# Reviewing a minibinder against the S23 ribosomal protein

A lone tryptophan marked this largely helical site on the S23 ribosomal protein from Bacteroidota, the target of a 77-residue minibinder.

Target sequence, possibly one domain of the protein: MQNYKDLIVWQKSHLLILDIYRIARKFPKEEQYILTSQLKRACLSVVLNIVEGCGKYTDADTANFFQTSLGSIQETEYCLLLSKELEYINTEEYTQLEKSTGAIKGMLIALIKRIRDRSN

Starting binder: DSDEKALKKHKKKVEEMLAKGNATFEELDEAIDRLGFLYMEIVAAGEMTDKVMKLLRETLDLLDKIMAELEARAAAQ

Predicted structure:
């Protein structure tokens, strides 16, 4: 397996976490702790599952962890959409973050497919 | 290492805080941020042993416990 730091999907996911933590500073603390914590927890999980998948010995295990990461990026997307609809982030901020989550999602799908195809 | 030691120490402090049941919202929010910051620094350092992976997974589990506390407070209001 590649070093996870060489994967573009990891690099983009790491940068996404930094962006999410930066924008979450302006979320109302006492009214939306649940949404804020869900968003932060979900994006950390994206990265950990990529890293864990890269450390596995079998392609099946790697693909399973990348699949879990895909679920986490989908949860991140949902939390971002809700943040935009509650007006905690504006449309421009949401559009940039959605571009990032969309790219990560697409890369995970492609990686999972490639790994599963070669293991057959 | 120093980030790993810091994360273990802070994780234990947060676990004790949750057990007492008297953390403020601000303390819970700060816990999420500090746990997340140390987590990210360890991942960026790139030395991912089984021991470190376990610590990072336990950190995500602790974030789930903080979220459960926040949900319980919301339900009580």
């Amino acid at each position: 397996m590649q070093n996870y730091k060489d994967l573009i999907v990891w690099q983009k996911s790491h940068l996404l976490i930094l962006d999410i933590y930066r924008i979450a500073r302006k979320f109302p603390k006492e009214e939306q702790y649940i949404l804020t914590s869900q968003l932060k927890r979900a994006c950390l999980s994206v990265v950990l599952n990529i890293v864990e998948g890269c450390g596995k010995y079998t392609d099946a295990d790697t693909a399973n962890f990348f699949q879990t990461s895909l679920g986490s990026i989908q949860e991140t997307e949902y939390c971002l959409l809700l943040s935009k609809e509650l007006e905690y982030i504006n449309t421009e901020e949401y559009t940039q973050l959605e571009k990032s989550t969309g790219a990560i999602k697409g890369m995970l799908i492609a990686l999972i497919k490639r790994i599963r195809d070669r293991s057959n | 290492d120093s980030d790993e030691k810091a994360l273990k120490k802070h994780k234990k402090k947060v676990e004790e805080m949750l057990a007492k049941g008297n953390a403020t919202f601000e303390e819970l929010d700060e816990a999420i941020d500090r746990l997340g910051f140390l987590y990210m620094e360890i991942v960026a350092a790139g030395e991912m042993t089984d021991k470190v992976m376990k610590l990072l997974r336990e950190t995500l589990d602790l974030l789930d416990k903080i979220m459960a506390e926040l949900e319980a407070r919301a339900a009580a209001q």

All structures here were modelled, so every effect on binding is a prediction rather than a measurement. Edits were made to the binder, always on the best design so far, called the parent.

## p.Ser2Lys/p.Phe25Leu/p.Asp64Gln

Ser2, in helix 1, had no lasting target contact. Phe25, in helix 2, lay against target Tyr33, and Asp64, in helix 3, formed a salt bridge with target Arg41.

Predicted binding was far stronger, and this design became the parent. Leu25 reached target Tyr33 and Ile34, Gln64 hydrogen-bonded to target Arg41, and binder Asp29 traded target Lys29 for Ser37 and Lys40. Helix 2 may have settled more favorably, but no single edit could be credited.

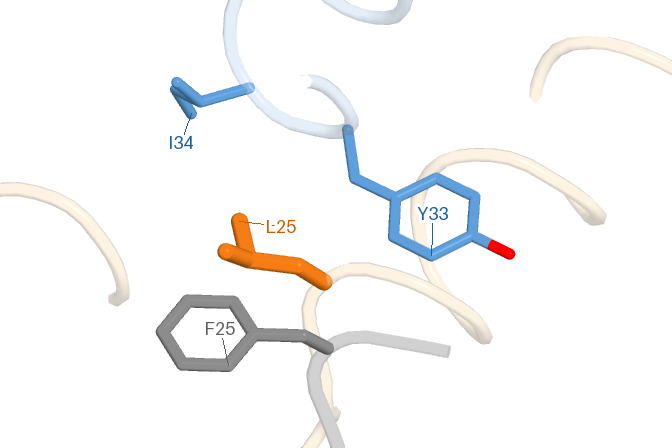
The p.Phe25Leu edit by target Tyr33 and Ile34, with the old binder overlaid on the new pose (old side chain gray, new orange, target blue). Dashes in these pictures mark polar contacts in a single prediction; some don't hold up in repeat predictions, and the text doesn't count them.

## p.Asp29Trp/p.Met48Ile/p.Leu60Ser

Asp29 made polar contacts with target Thr36, Ser37 and Lys40. Loop residue Met48 touched target Tyr4 and Val51, while Leu60, in helix 3, spanned target Arg41, Leu44, Ser45 and Leu48.

The calculation strongly disfavored this design and could not place it reliably. Losing both a polar network and a broad nonpolar contact was a plausible cause.

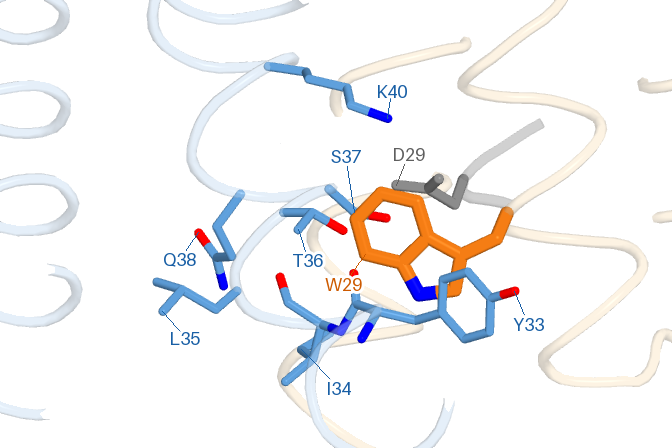
The p.Asp29Trp edit overlaid on the parent's pose, near target Thr36, Ser37 and Lys40.

## p.Leu56Val

Leu56, in helix 3, rested against target Leu48. With valine there, the modelled interaction got weaker, and the parent stayed.

Val56 still reached that leucine, but binder Tyr39 lost target His14 and binder Met48 lost target Val51. The shorter, beta-branched side chain may have shifted how the helices sat.

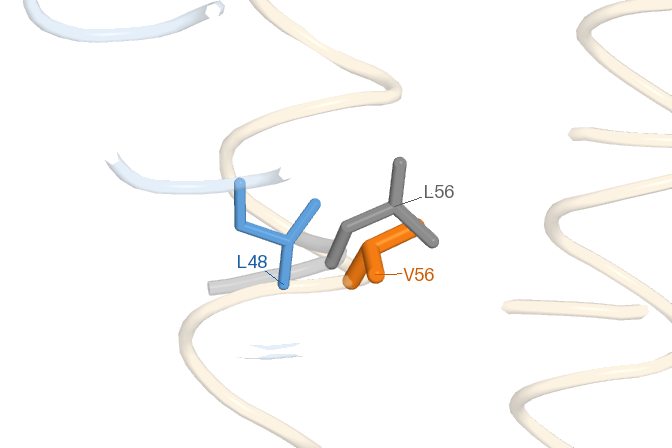
The p.Leu56Val edit beside target Leu48.

## p.Glu26Lys/p.Ile32Glu/p.Leu60Arg

In helix 2, Glu26 touched target Tyr33, and Ile32 lay among target Ser37, Lys40 and Arg41. Leu60 covered the target patch from Arg41 to Leu48.

This design was expected to be a much weaker binder and was dropped. Lys26 and Glu32 kept their predecessors' partners, but Arg60 retained only target Leu48. Charged groups probably fitted poorly where nonpolar side chains had been sheltered.

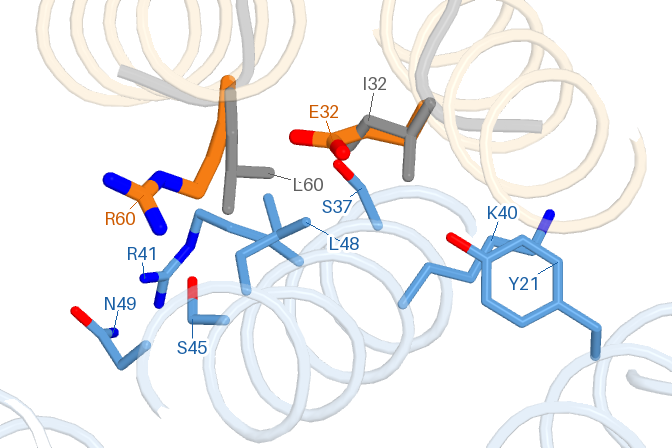
The p.Ile32Glu/p.Leu60Arg edits with target Lys40, Arg41 and Leu48.

## p.Leu25Gln/p.Asp33Ala/p.Arg57Asn/p.Gln64Asn

Leu25 touched target Tyr33 and Ile34. Asp33 and Arg57 formed salt bridges with target Lys40 and Glu52, respectively, and Gln64 hydrogen-bonded to target Arg41.

Predicted binding was far weaker, leaving the parent in place. No dependable arrangement emerged, perhaps because both salt bridges were removed along with a hydrophobic contact.

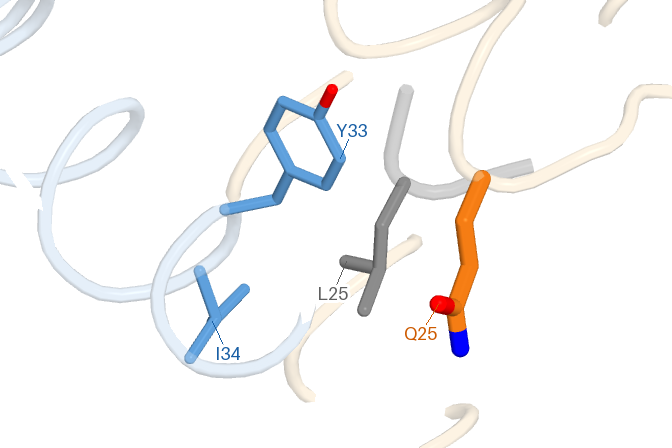
The p.Leu25Gln edit overlaid on the parent's pose, by target Tyr33 and Ile34.

## p.Glu26Asp/p.Ile32Val/p.Leu60Val

These edits shortened Glu26 beside target Tyr33, Ile32 beside target Ser37, Lys40 and Arg41, and Leu60 on its neighboring patch.

The modelled interaction got much weaker, and the edits were discarded. Asp26 gained a salt bridge to target Lys29, but Val32 kept only target Lys40, and Val60 only target Leu48. The new charge pair apparently could not offset the sparser packing.

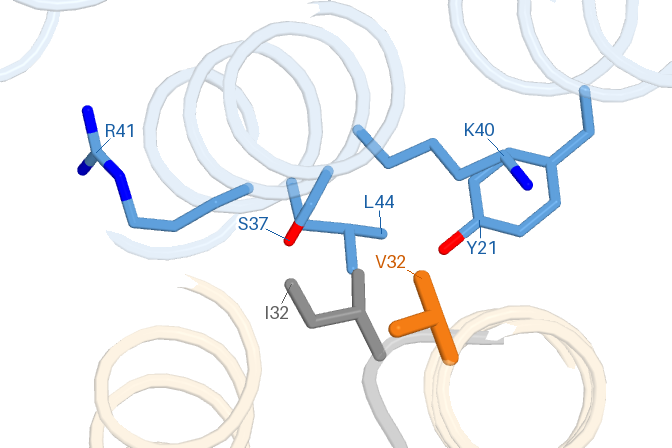
The p.Ile32Val edit among target Ser37, Lys40 and Arg41.

## p.Met40Phe

Met40, in helix 2, lay against target His14, Ile17 and Leu18. Predicted binding was essentially unchanged with phenylalanine, so the parent kept methionine.

The ring met the same residues, suggesting that this patch accepted either large hydrophobic side chain.

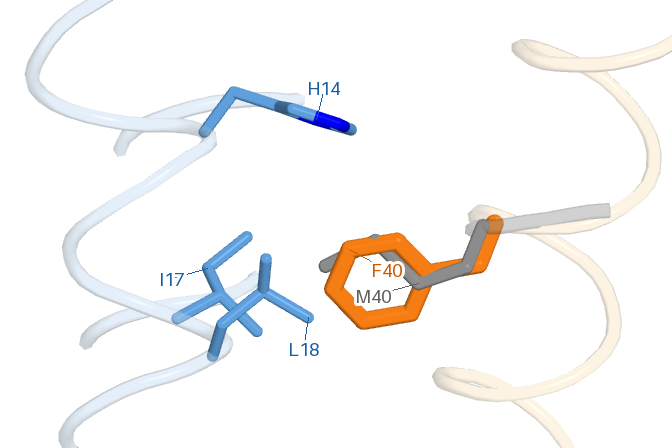
The p.Met40Phe edit against target His14, Ile17 and Leu18.

## p.Gly36Ala

Gly36, in helix 2, only grazed target Tyr21 and Leu44. Adding a methyl group was strongly disfavored by the calculation, and glycine stayed.

Ala36 pressed against target Tyr21, while binder Ile32 lost its backbone hydrogen bond to that residue and binder Asp29 lost bonds to target Ser37 and Lys40. In this parent, the methyl may have nudged the helix away from its polar partners.

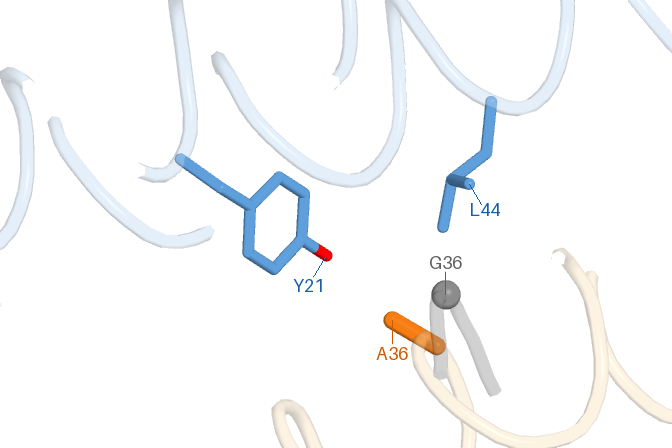
The p.Gly36Ala edit near target Tyr21 and Leu44.

## p.Glu26Ile/p.Val43Trp/p.Met48Tyr

Glu26 touched target Tyr33; Val43, late in helix 2, met target Lys5, Trp10 and His14; and Met48 lay against target Tyr4 and Val51.

Much weaker predicted binding ruled this design out. Ile26 kept its partner, but Trp43 reached only target Trp10, and Tyr48 made no lasting contact. The aromatic rings were possibly too bulky for this end of the site.

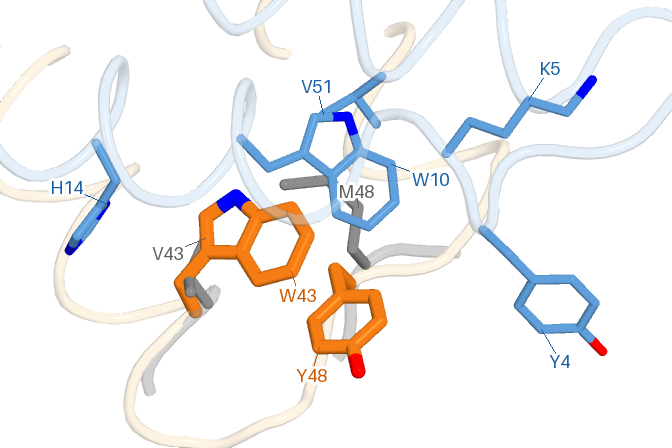
The p.Val43Trp/p.Met48Tyr edits with target Tyr4, Trp10 and Val51.

## p.Ala6Lys

Ala6, in helix 1, had no regular target partner. The calculation favored lysine, and this design became the parent.

Lys6 also stayed off the interface. Binder Leu35 and Tyr39 gained target Leu44, and binder Met40 gained target Tyr21, while binder Gln64 lost its hydrogen bond. The contacts did not reveal how the edit acted.

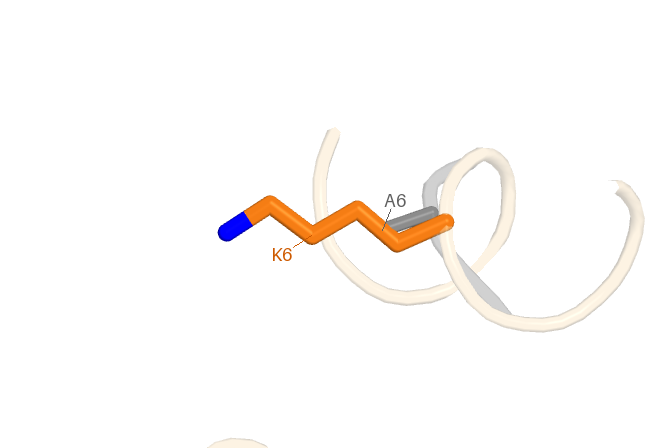
The p.Ala6Lys edit, with no target residue near enough to draw.

## p.Gly36Ala/p.Met40Phe/p.Met53Gly

Gly36 skimmed target Tyr21 and Leu44, and Met40 touched target Ile17, Leu18 and Tyr21. Met53, in helix 3, covered target Leu48, Val51 and Glu52.

The design was expected to be a far weaker binder and was set aside, its placement uncertain. Glycine at 53 removed a packing side chain and may have loosened the helix, though its effect was not isolated.

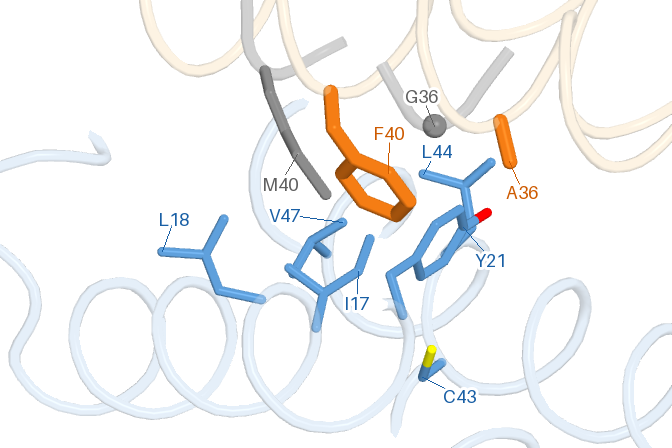
The p.Gly36Ala/p.Met40Phe edits overlaid on the parent's pose, near target Ile17, Tyr21 and Leu44.

## p.Leu25Ala/p.Leu56Gln/p.Met67Tyr

Leu25 met target Tyr33 and Ile34, and Leu56 met target Leu48. Met67, in helix 3, lay along target Ser37, Gln38 and Arg41.

The calculation heavily disfavored the combination, so the parent stood. No reliable complex was found; reduced hydrophobic contact and a rigid ring replacing flexible methionine could both have contributed.

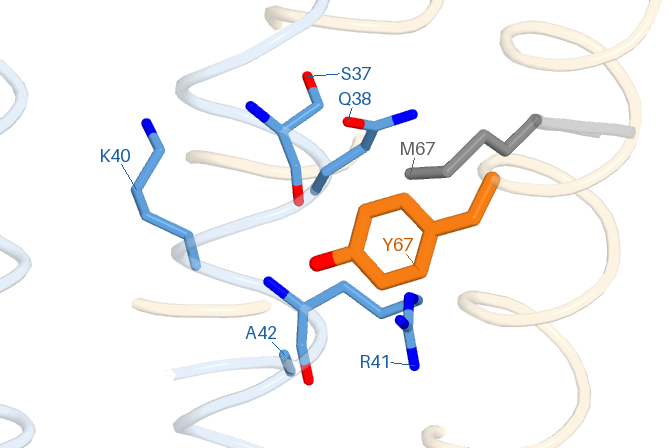
The p.Met67Tyr edit overlaid on the parent's pose, by target Ser37, Gln38 and Arg41.

## p.Glu26Arg/p.Asp29Glu/p.Asp33Glu/p.Leu60Ala

Glu26 touched target Tyr33. Both aspartates paired with target Lys40, and Asp33 also with target Arg25. Leu60 contacted target Arg41, Ser45 and Leu48.

Predicted binding became far weaker, with no trustworthy placement, and the edits were dropped. The longer acids may have misaligned the salt bridges, while alanine probably left a gap.

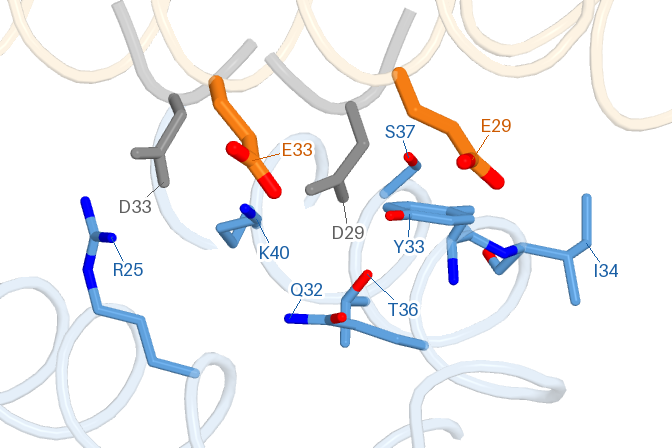
The p.Asp29Glu/p.Asp33Glu edits overlaid on the parent's pose, near target Arg25, Ser37 and Lys40.

## p.Glu26Leu/p.Ile32Thr/p.Tyr39Arg/p.Glu71Asn

Glu26 bordered target Tyr33, and Ile32 target Ser37, Lys40 and Arg41. Tyr39, in helix 2, hydrogen-bonded to target Trp10 and His14 amid Ile17, Leu44, Val47 and Leu48. Glu71, in helix 3, hydrogen-bonded to target Gln38.

The modelled interaction weakened greatly, and the parent was retained. The binder's position was unresolved, but arginine seemed ill suited to the tyrosine's largely nonpolar pocket.

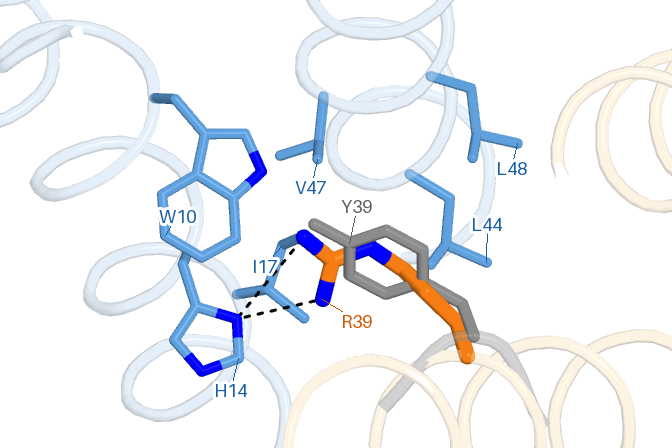
The p.Tyr39Arg edit among target Trp10, His14, Ile17 and Val47.

## p.Leu28Ala/p.Gly36Ala/p.Met40Phe/p.Glu47Lys

Leu28, in helix 2, brushed target Ser37, as Gly36 did target Tyr21 and Leu44. Met40 touched target Ile17, Leu18 and Tyr21, and loop residue Glu47 had no stable target partner.

Predicted binding was stronger, making this design the parent. Ala36 met target Tyr21 and Leu44, and Phe40 met target His14, Ile17 and Leu18. Binder Asp33 and Gln64 gained hydrogen bonds to target Tyr21 and Arg41, respectively, while binder Asp29 lost those to target Thr36 and Ser37.

Ala28 and Lys47 made no lasting contact. Since Ala36 had been strongly disfavored alone in an earlier parent, its effect apparently depended on context. Trimming Leu28 perhaps let the helix accommodate it, but no design isolated that edit.

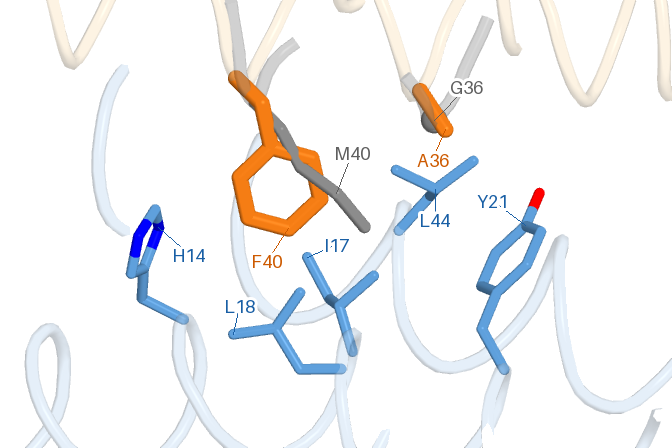
The p.Gly36Ala/p.Met40Phe edits with target His14, Ile17, Leu18, Tyr21 and Leu44.

## p.Leu25Phe/p.Ala36Arg/p.Lys47Arg/p.Leu56Val

Leu25 touched target Tyr33, Ala36 target Tyr21 and Leu44, and Leu56 target Leu48. Lys47 lay off the interface.

This design was strongly disfavored by the calculation and was not kept. Phe25 added target Ile34 and Arg36 added target Ile17, but binder Tyr39 lost target His14, as it had with p.Leu56Val alone. That valine probably contributed, possibly along with crowding by Arg36.

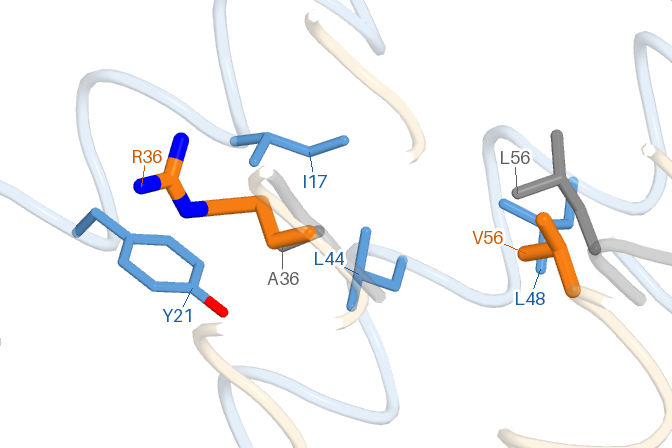
The p.Ala36Arg/p.Leu56Val edits with target Ile17, Tyr21, Leu44 and Leu48.

## The resulting design and the target's preferences

The best design overall carried p.Ser2Lys/p.Ala6Lys/p.Phe25Leu/p.Leu28Ala/p.Gly36Ala/p.Met40Phe/p.Glu47Lys/p.Asp64Gln and was expected to be a far stronger binder than the start.

Final binder: DKDEKKLKKHKKKVEEMLAKGNATLEEADEAIDRLAFLYFEIVAAGKMTDKVMKLLRETLDLLQKIMAELEARAAAQ

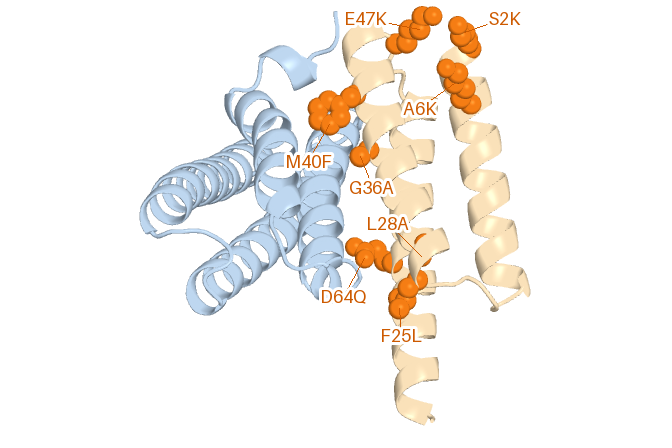
The whole final complex, with the target pale blue, the binder pale orange and side chains differing from the start as orange spheres.

Helices 2 and 3 and their connecting loop carried a confidently modelled interface. The predictions favored full-sized aliphatic side chains at binder Ile32, Leu56 and Leu60, along the target helix from Lys40 to Leu48, and flexible methionines at binder positions 48, 53 and 67. They also favored keeping binder Tyr39 bonded to target Trp10 and His14, with compact Val43 nearby and either methionine or phenylalanine at 40. Around this core, the preferred designs set binder Leu25 against target Tyr33, binder Asp29 and Asp33 against target Lys40, binder Arg57 against target Glu52, and binder Gln64 against target Arg41.

The predictions argued against shortening binder Leu56, shrinking or charging positions 32 and 60, and placing large rings at 29, 43 or 48, although only the first was tested alone. At binder position 36 they favored a tiny residue, with alanine accepted only alongside suitable edits elsewhere.